The target is the bacterial protein-export protein SecB.

Target sequence: MVQQKTQKPEETEKKEAVKSEGPEFAIQRLYVKDLSLETPNTPKIFLEAWEPQMNMDIGTDAGLVLEEGVREVVLKVTVTVKVKDKVAFLVEVKQAGIFMLKGFTEEQLHHMLGSFCPNILYPYAREVVTDAVVRAGFPQLYLAPVNFDALYEQQKEAKAKSAKKE

Starting minibinder sequence: QSEEEELKRQKELFKKKMKEAKEEYEELKEKGKLGEAEVEMYENIMEEAQKLYEKYAAQGKSPIFAIIMLYMLFYLLKQAQ

Predicted starting complex, target first:
Amino acid sequence: MVQQKTQKPEETEKKEAVKSEGPEFAIQRLYVKDLSLETPNTPKIFLEAWEPQMNMDIGTDAGLVLEEGVREVVLKVTVTVKVKDKVAFLVEVKQAGIFMLKGFTEEQLHHMLGSFCPNILYPYAREVVTDAVVRAGFPQLYLAPVNFDALYEQQKEAKAKSAKKE
Amino acid sequence: QSEEEELKRQKELFKKKMKEAKEEYEELKEKGKLGEAEVEMYENIMEEAQKLYEKYAAQGKSPIFAIIMLYMLFYLLKQAQ
């Protein structure tokens, strides 16, 4: 398949048409920063009936600034699947993107980095995890959708409670 | 008065932009221009923008974050062409 997303800018110069009133946003690059796959109980785990119990853990990091208005956002998705209390596989992906984010207030920027950007990254991370699971020889699993706005609000509230504990 | 007019303008703007984004998204999808991850990404953004709009509208507050999400969605859709 030759449908390759080139890393070159698109030939269309239509960015200006969509930013008449607002801040600027662009995805400059999407990449897998890290991927690990472990199958600690193969081959014997394949003898068990396939009754998977999945746990998914999600983290985000937006701290690396490349230049003014341009930073890396990393979404870490860790999926552990067990069968009869034995680990069938563990997959961890760090799905990254370089985002241009200019013209936002500080509050808007934090919301973008904590919710919107991870929301963009998650489908790509899910694709990586899904491929790794099939490559590991296990039946395909579907990752649940994630409400990143709710996660962002929870983290913001928890931080506020910690600050009041002074 | 001018605050109420601005809120009404923002609500009308959100509805217009959401309709335009859905139309452009469906066109790209039918042309086969979007991979599976991109389809999921765009649908998630539209769903989140709509939920955020409804949340703030129910509170009588400006839907500015939902509008921002739509401008960014539109930016992404134009890049996909």

All structures and binding effects described here are predicted by computation, not measured.

The first variant, Ala37→Val in the binder's second helix, is predicted to improve binding and becomes the running best. The starting design cannot be placed reliably on SecB, whereas Val37 rests against the target's helical residues Pro123, Tyr124 and Glu127. The branched side chain probably supplies nonpolar surface that alanine lacks.

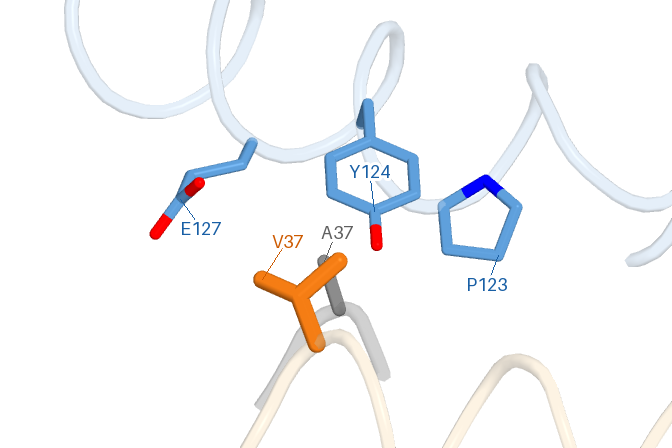
Ala37→Val, with the old side chain in gray, the new one in orange, and target residues Pro123, Tyr124 and Glu127 in blue. Here and below, any dashes link polar atoms that lie close in one sampled model; the text follows the consensus of the predictions, so the two can differ.

Glu48→Ala, in the same helix, is predicted to bind more tightly and is kept. The glutamate only grazes target Asn119 and Asn147, and alanine still brushes Asn119. The binder shifts, bringing its Leu52 against target Asp149, so removing a long, charged side chain may let the helix settle better.

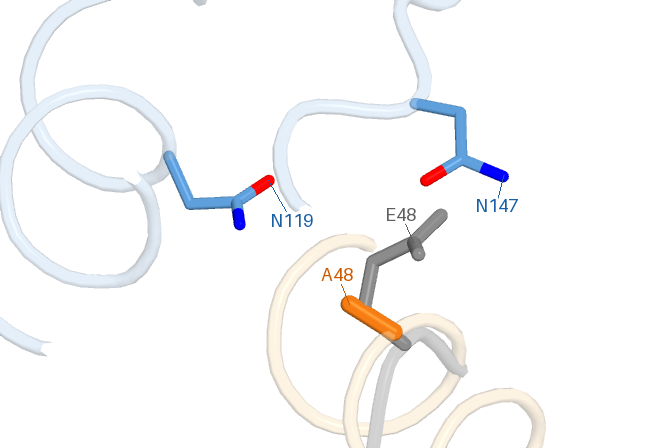
Glu48→Ala beside target Asn119 and Asn147.

In the third helix, Phe65→Ala leaves predicted binding about the same, and the running best stands. The ring lies against target Glu107, Gln108 and His111, while alanine makes no lasting contact. Apparently these contacts with polar side chains contribute little.

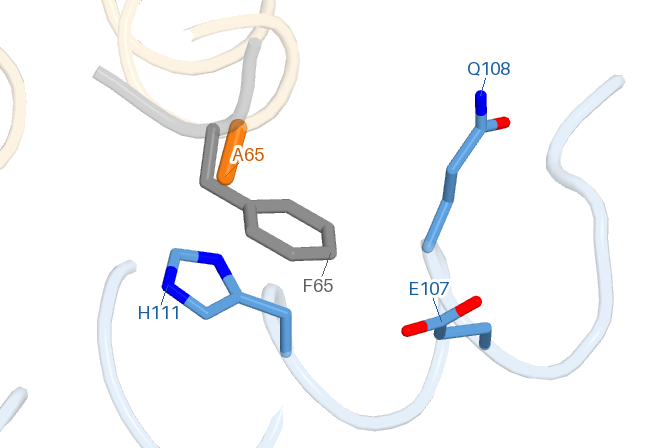
Phe65→Ala beside target Glu107, Gln108 and His111.

Glu40→Asp, in the second helix, is predicted to improve binding and is carried forward. Both acids touch target Pro123 and form a salt bridge with Arg126. As the binder repositions, its Met41 meets target Tyr124 and its Asn44 hydrogen-bonds to target Asn119, including the backbone, although its Leu76 leaves target Ile120. The shorter acid may draw its neighbours closer while preserving the charge pair.

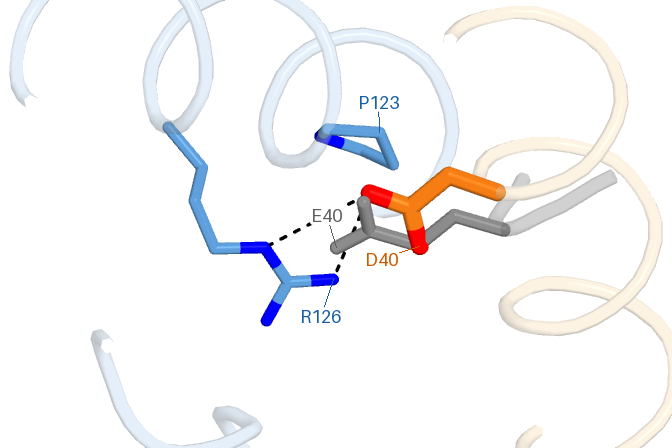
Glu40→Asp with target Pro123 and Arg126.

Ile68→Ala, in the third helix, is predicted to impair binding severely and is discarded. Isoleucine leans on target Gln108, and with alanine the binder has no reliable placement. Nonpolar bulk here probably helps seat the helix.

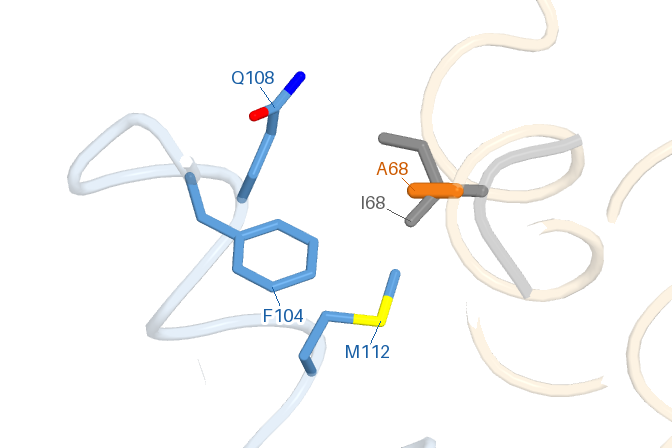
Ile68→Ala near target Phe104, Gln108 and Met112.

The variant Leu52→Met/Met72→Leu, spanning both helices, is predicted to bind more weakly and is dropped. Binder position 52 still touches target Asp149. Leu72 retains the target's hydrophobic cluster of Phe25, Phe104, Met112 and Phe116 but loses Pro23. Elsewhere, binder Ile68 gains target Met112, and binder Ile45 loses target Ile120. The lost packing may matter, but neither substitution can be blamed alone.

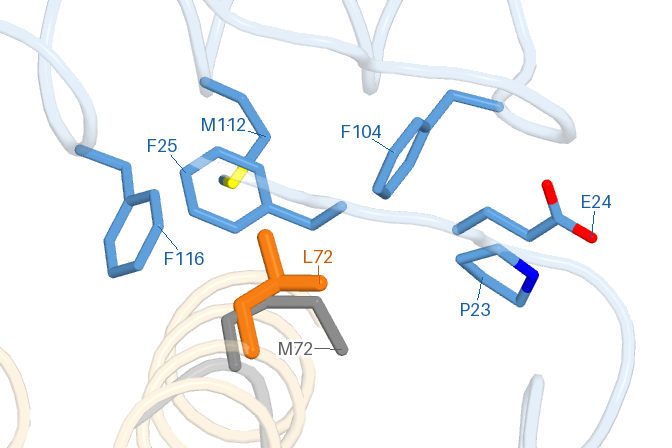
Met72→Leu among target Pro23, Phe25, Phe104, Met112 and Phe116.

With Met72→Lys, the design is predicted to bind far more weakly, so methionine stays. Where methionine nestles into the hydrophobic cluster, lysine yields no dependable bound arrangement. The likely cause is the cost of burying a charge among nonpolar side chains.

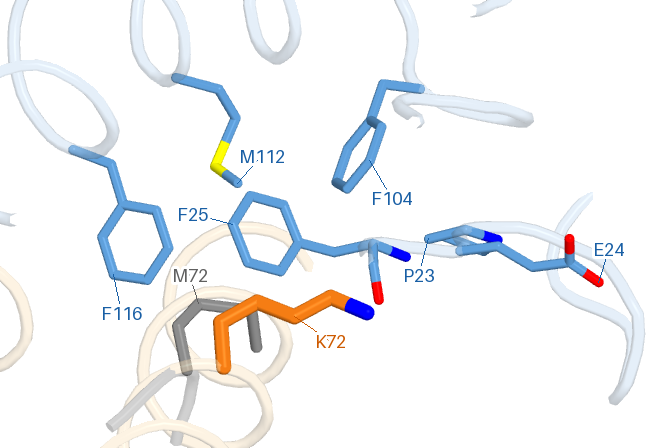
Met72→Lys among target Pro23, Phe25, Phe104, Met112 and Phe116.

Gln79→Glu, near the end of the third helix, has little effect on predicted binding and is not adopted. Glutamine only skims Phe25 and Ala26 on a target strand, and glutamate has no persistent partner, so there seems to be little to lose.

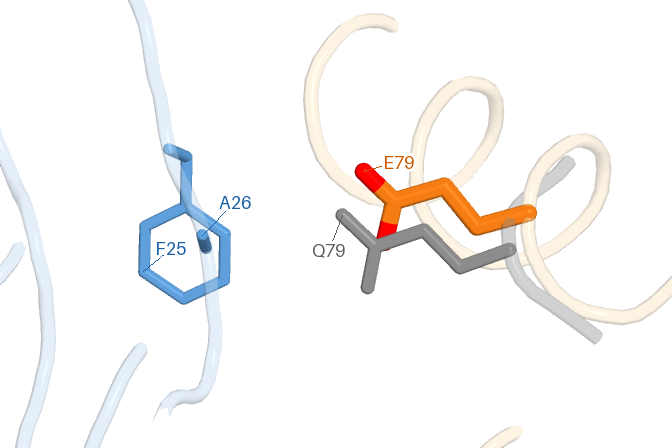
Gln79→Glu beside target Phe25 and Ala26.

Leu76→Trp, a turn earlier, is predicted to impair binding greatly and is rejected. Leucine fits against Phe25 and Ile27 of the target strand, while the tryptophan variant cannot be positioned with confidence. Both residues are hydrophobic, which suggests that the large indole ring lacks room.

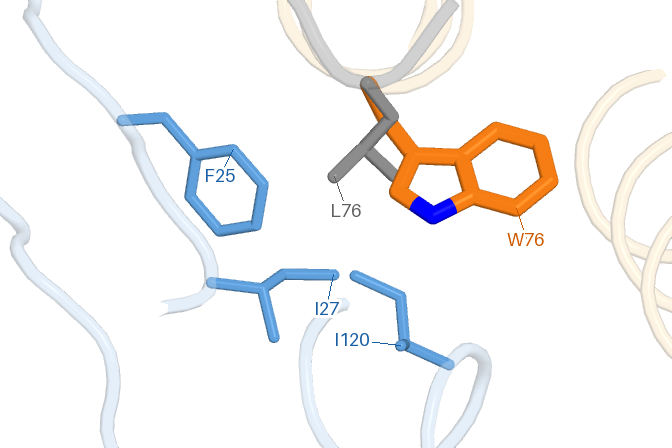
Leu76→Trp near target Phe25, Ile27 and Ile120.

Back in the second helix, Leu52→Phe is predicted to impair binding, and leucine remains. Phenylalanine keeps the contact with target Asp149 and adds His111. The contacts do not explain the loss, a reminder that touching more of the target need not help.

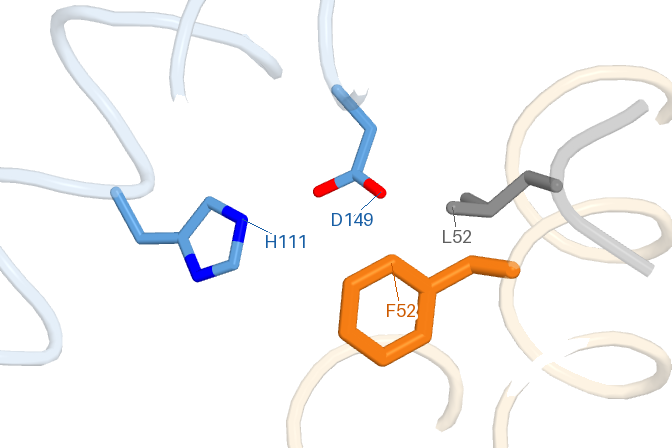
Leu52→Phe with target His111 and Asp149.

The third-helix variant Ile68→Leu/Tyr75→Ile is predicted to bind more tightly and becomes the running best. Leu68 keeps target Gln108 and also reaches Phe104 and Met112. Binder position 75 gives up packing against target Glu24 and only brushes Pro23 and Phe25, while binder Gln79 gains a hydrogen bond to the backbone of target Phe25. Leucine's branching may suit the hydrophobic cluster better, though either substitution could be responsible.

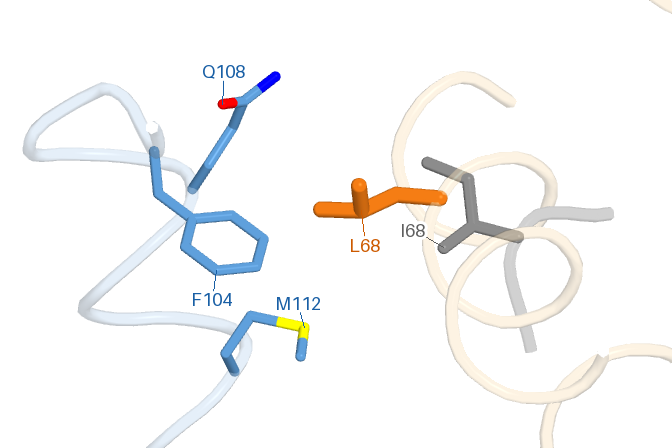
Ile68→Leu with target Phe104, Gln108 and Met112.

Leu52→Gln leaves predicted binding essentially unchanged and is not kept. Glutamine still lies against target Asp149 and adds a hydrogen bond to His111, but the salt bridge from binder Lys55 to target Asp149 disappears. The gain and loss may cancel.

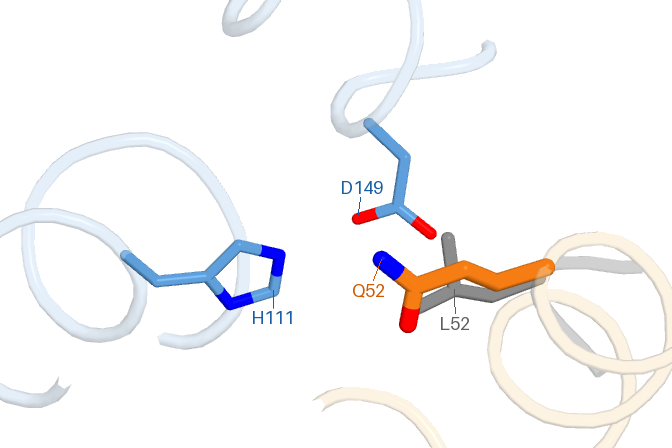
Leu52→Gln with target His111 and Asp149.

Ile45→Leu/Met72→Val/Leu73→Ile is predicted to improve binding, and all three substitutions are carried forward. In the second helix, Leu45 adds target Asn119 to its contacts with Phe116 and Ile120. In the third, Val72 holds the hydrophobic cluster but releases target Pro23, whose backbone now hydrogen-bonds to binder Tyr71. Ile73 sits against target Phe116, which leucine only grazed. Together the new shapes probably fit better around that ring, with no single one shown to be decisive.

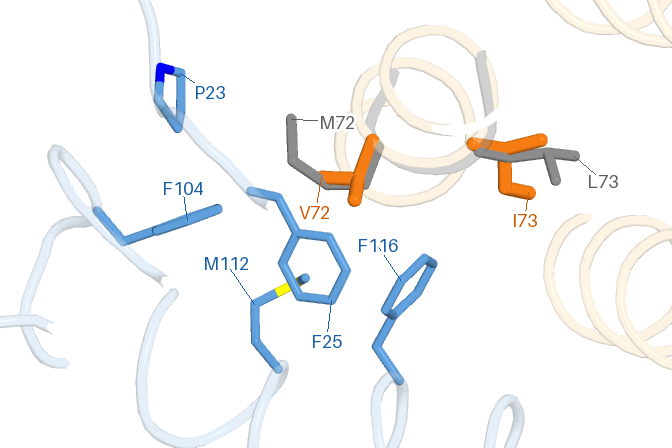
Met72→Val/Leu73→Ile among target Pro23, Phe25, Phe104, Met112 and Phe116.

Lys51→Glu/Leu52→Gln, in the second helix, is predicted to bind about as well as the running best, which stays. Binder position 51 has no lasting target contact with either charge, and Gln52 trades packing against target Asp149 for glancing contact with it and His111. Binder Phe65 exchanges target Glu107 and Gln108 for Met112, and binder Asn44 loses target Pro123, apparently at little net cost.

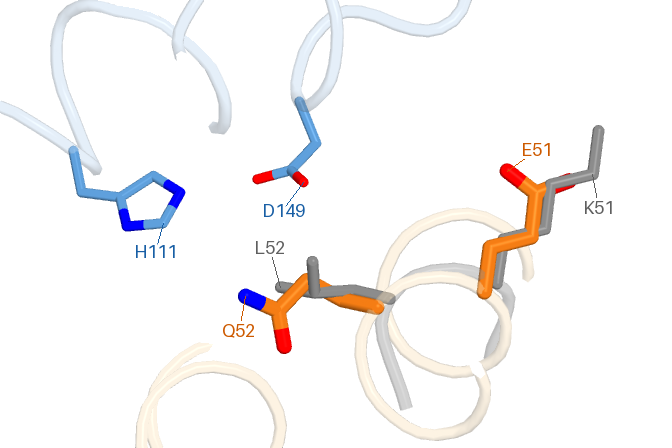
Lys51→Glu/Leu52→Gln near target His111 and Asp149.

Val37→Glu/Val72→Thr/Ile73→Gly is predicted to bind far more weakly and is discarded. Glu37 keeps target Tyr124 but loses Pro123 and Glu127, whose like charge may repel it. Thr72 brings a hydroxyl into the hydrophobic cluster and loses target Phe104. Gly73 scarcely reaches target Phe116 and may also destabilize the helix. Each is a plausible cause, and their shares cannot be separated.

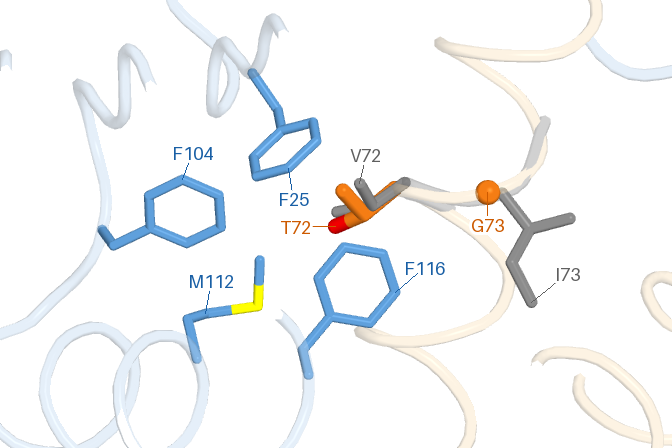
Val72→Thr/Ile73→Gly, with the old binder overlaid on the new pose, among target Phe25, Phe104, Met112 and Phe116.

Leu52→Gln/Tyr71→Gln makes no appreciable difference to predicted binding and is set aside. Gln52 again only skims target His111 and Asp149. In the third helix, Gln71 loses tyrosine's packing and backbone hydrogen bond with target Pro23, while binder Phe65 again moves from target Glu107 and Gln108 to Met112. The tyrosine's contacts appear dispensable, at least in this combination.

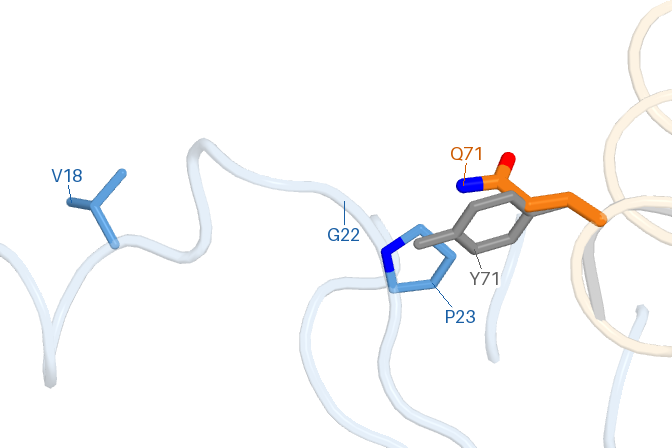
Tyr71→Gln near target Val18, Gly22 and Pro23.

The best design overall carries Ala37→Val/Glu40→Asp/Ile45→Leu/Glu48→Ala/Ile68→Leu/Met72→Val/Leu73→Ile/Tyr75→Ile. It has a confidently modelled interface and is predicted to bind far more tightly than the start.

Final sequence: QSEEEELKRQKELFKKKMKEAKEEYEELKEKGKLGEVEVDMYENLMEAAQKLYEKYAAQGKSPIFAILMLYVIFILLKQAQ

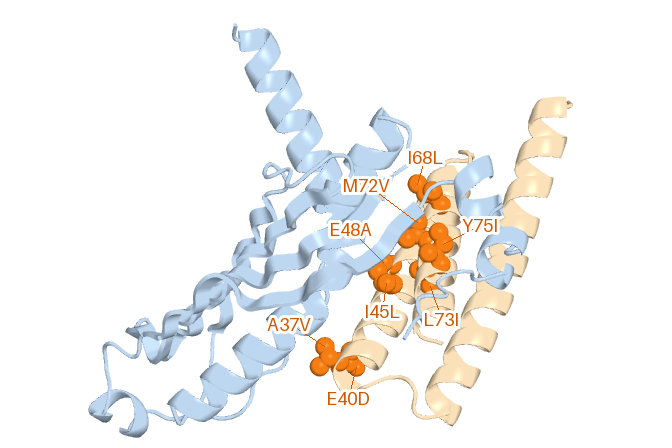
The final complex, with the target in pale blue, the binder in pale orange, and side chains that differ from the start as orange spheres.

Against SecB, the predictions favor medium-sized aliphatic side chains on the surface formed by target Phe25, Ile27, Phe104, Met112, Phe116 and Ile120. The binder covers it with Leu68, Val72, Ile73 and Leu76, supported by Met41, Leu45 and Met69. Along the neighbouring target helix, they favor a compact nonpolar residue at binder position 37 and a short acid at 40, with binder Asn44 hydrogen-bonding to target Asn119 and a small residue at binder position 48.

Binder positions 51, 65, 71 and 79 tolerate the substitutions tried, and 52 accepts leucine or glutamine more readily than phenylalanine. The predictions argue most clearly against alanine at 68, lysine at 72 and tryptophan at 76, and against combining an acid at 37 with threonine at 72 and glycine at 73. Overall, they favor a closely fitted nonpolar core without cavities, buried charges or oversized rings.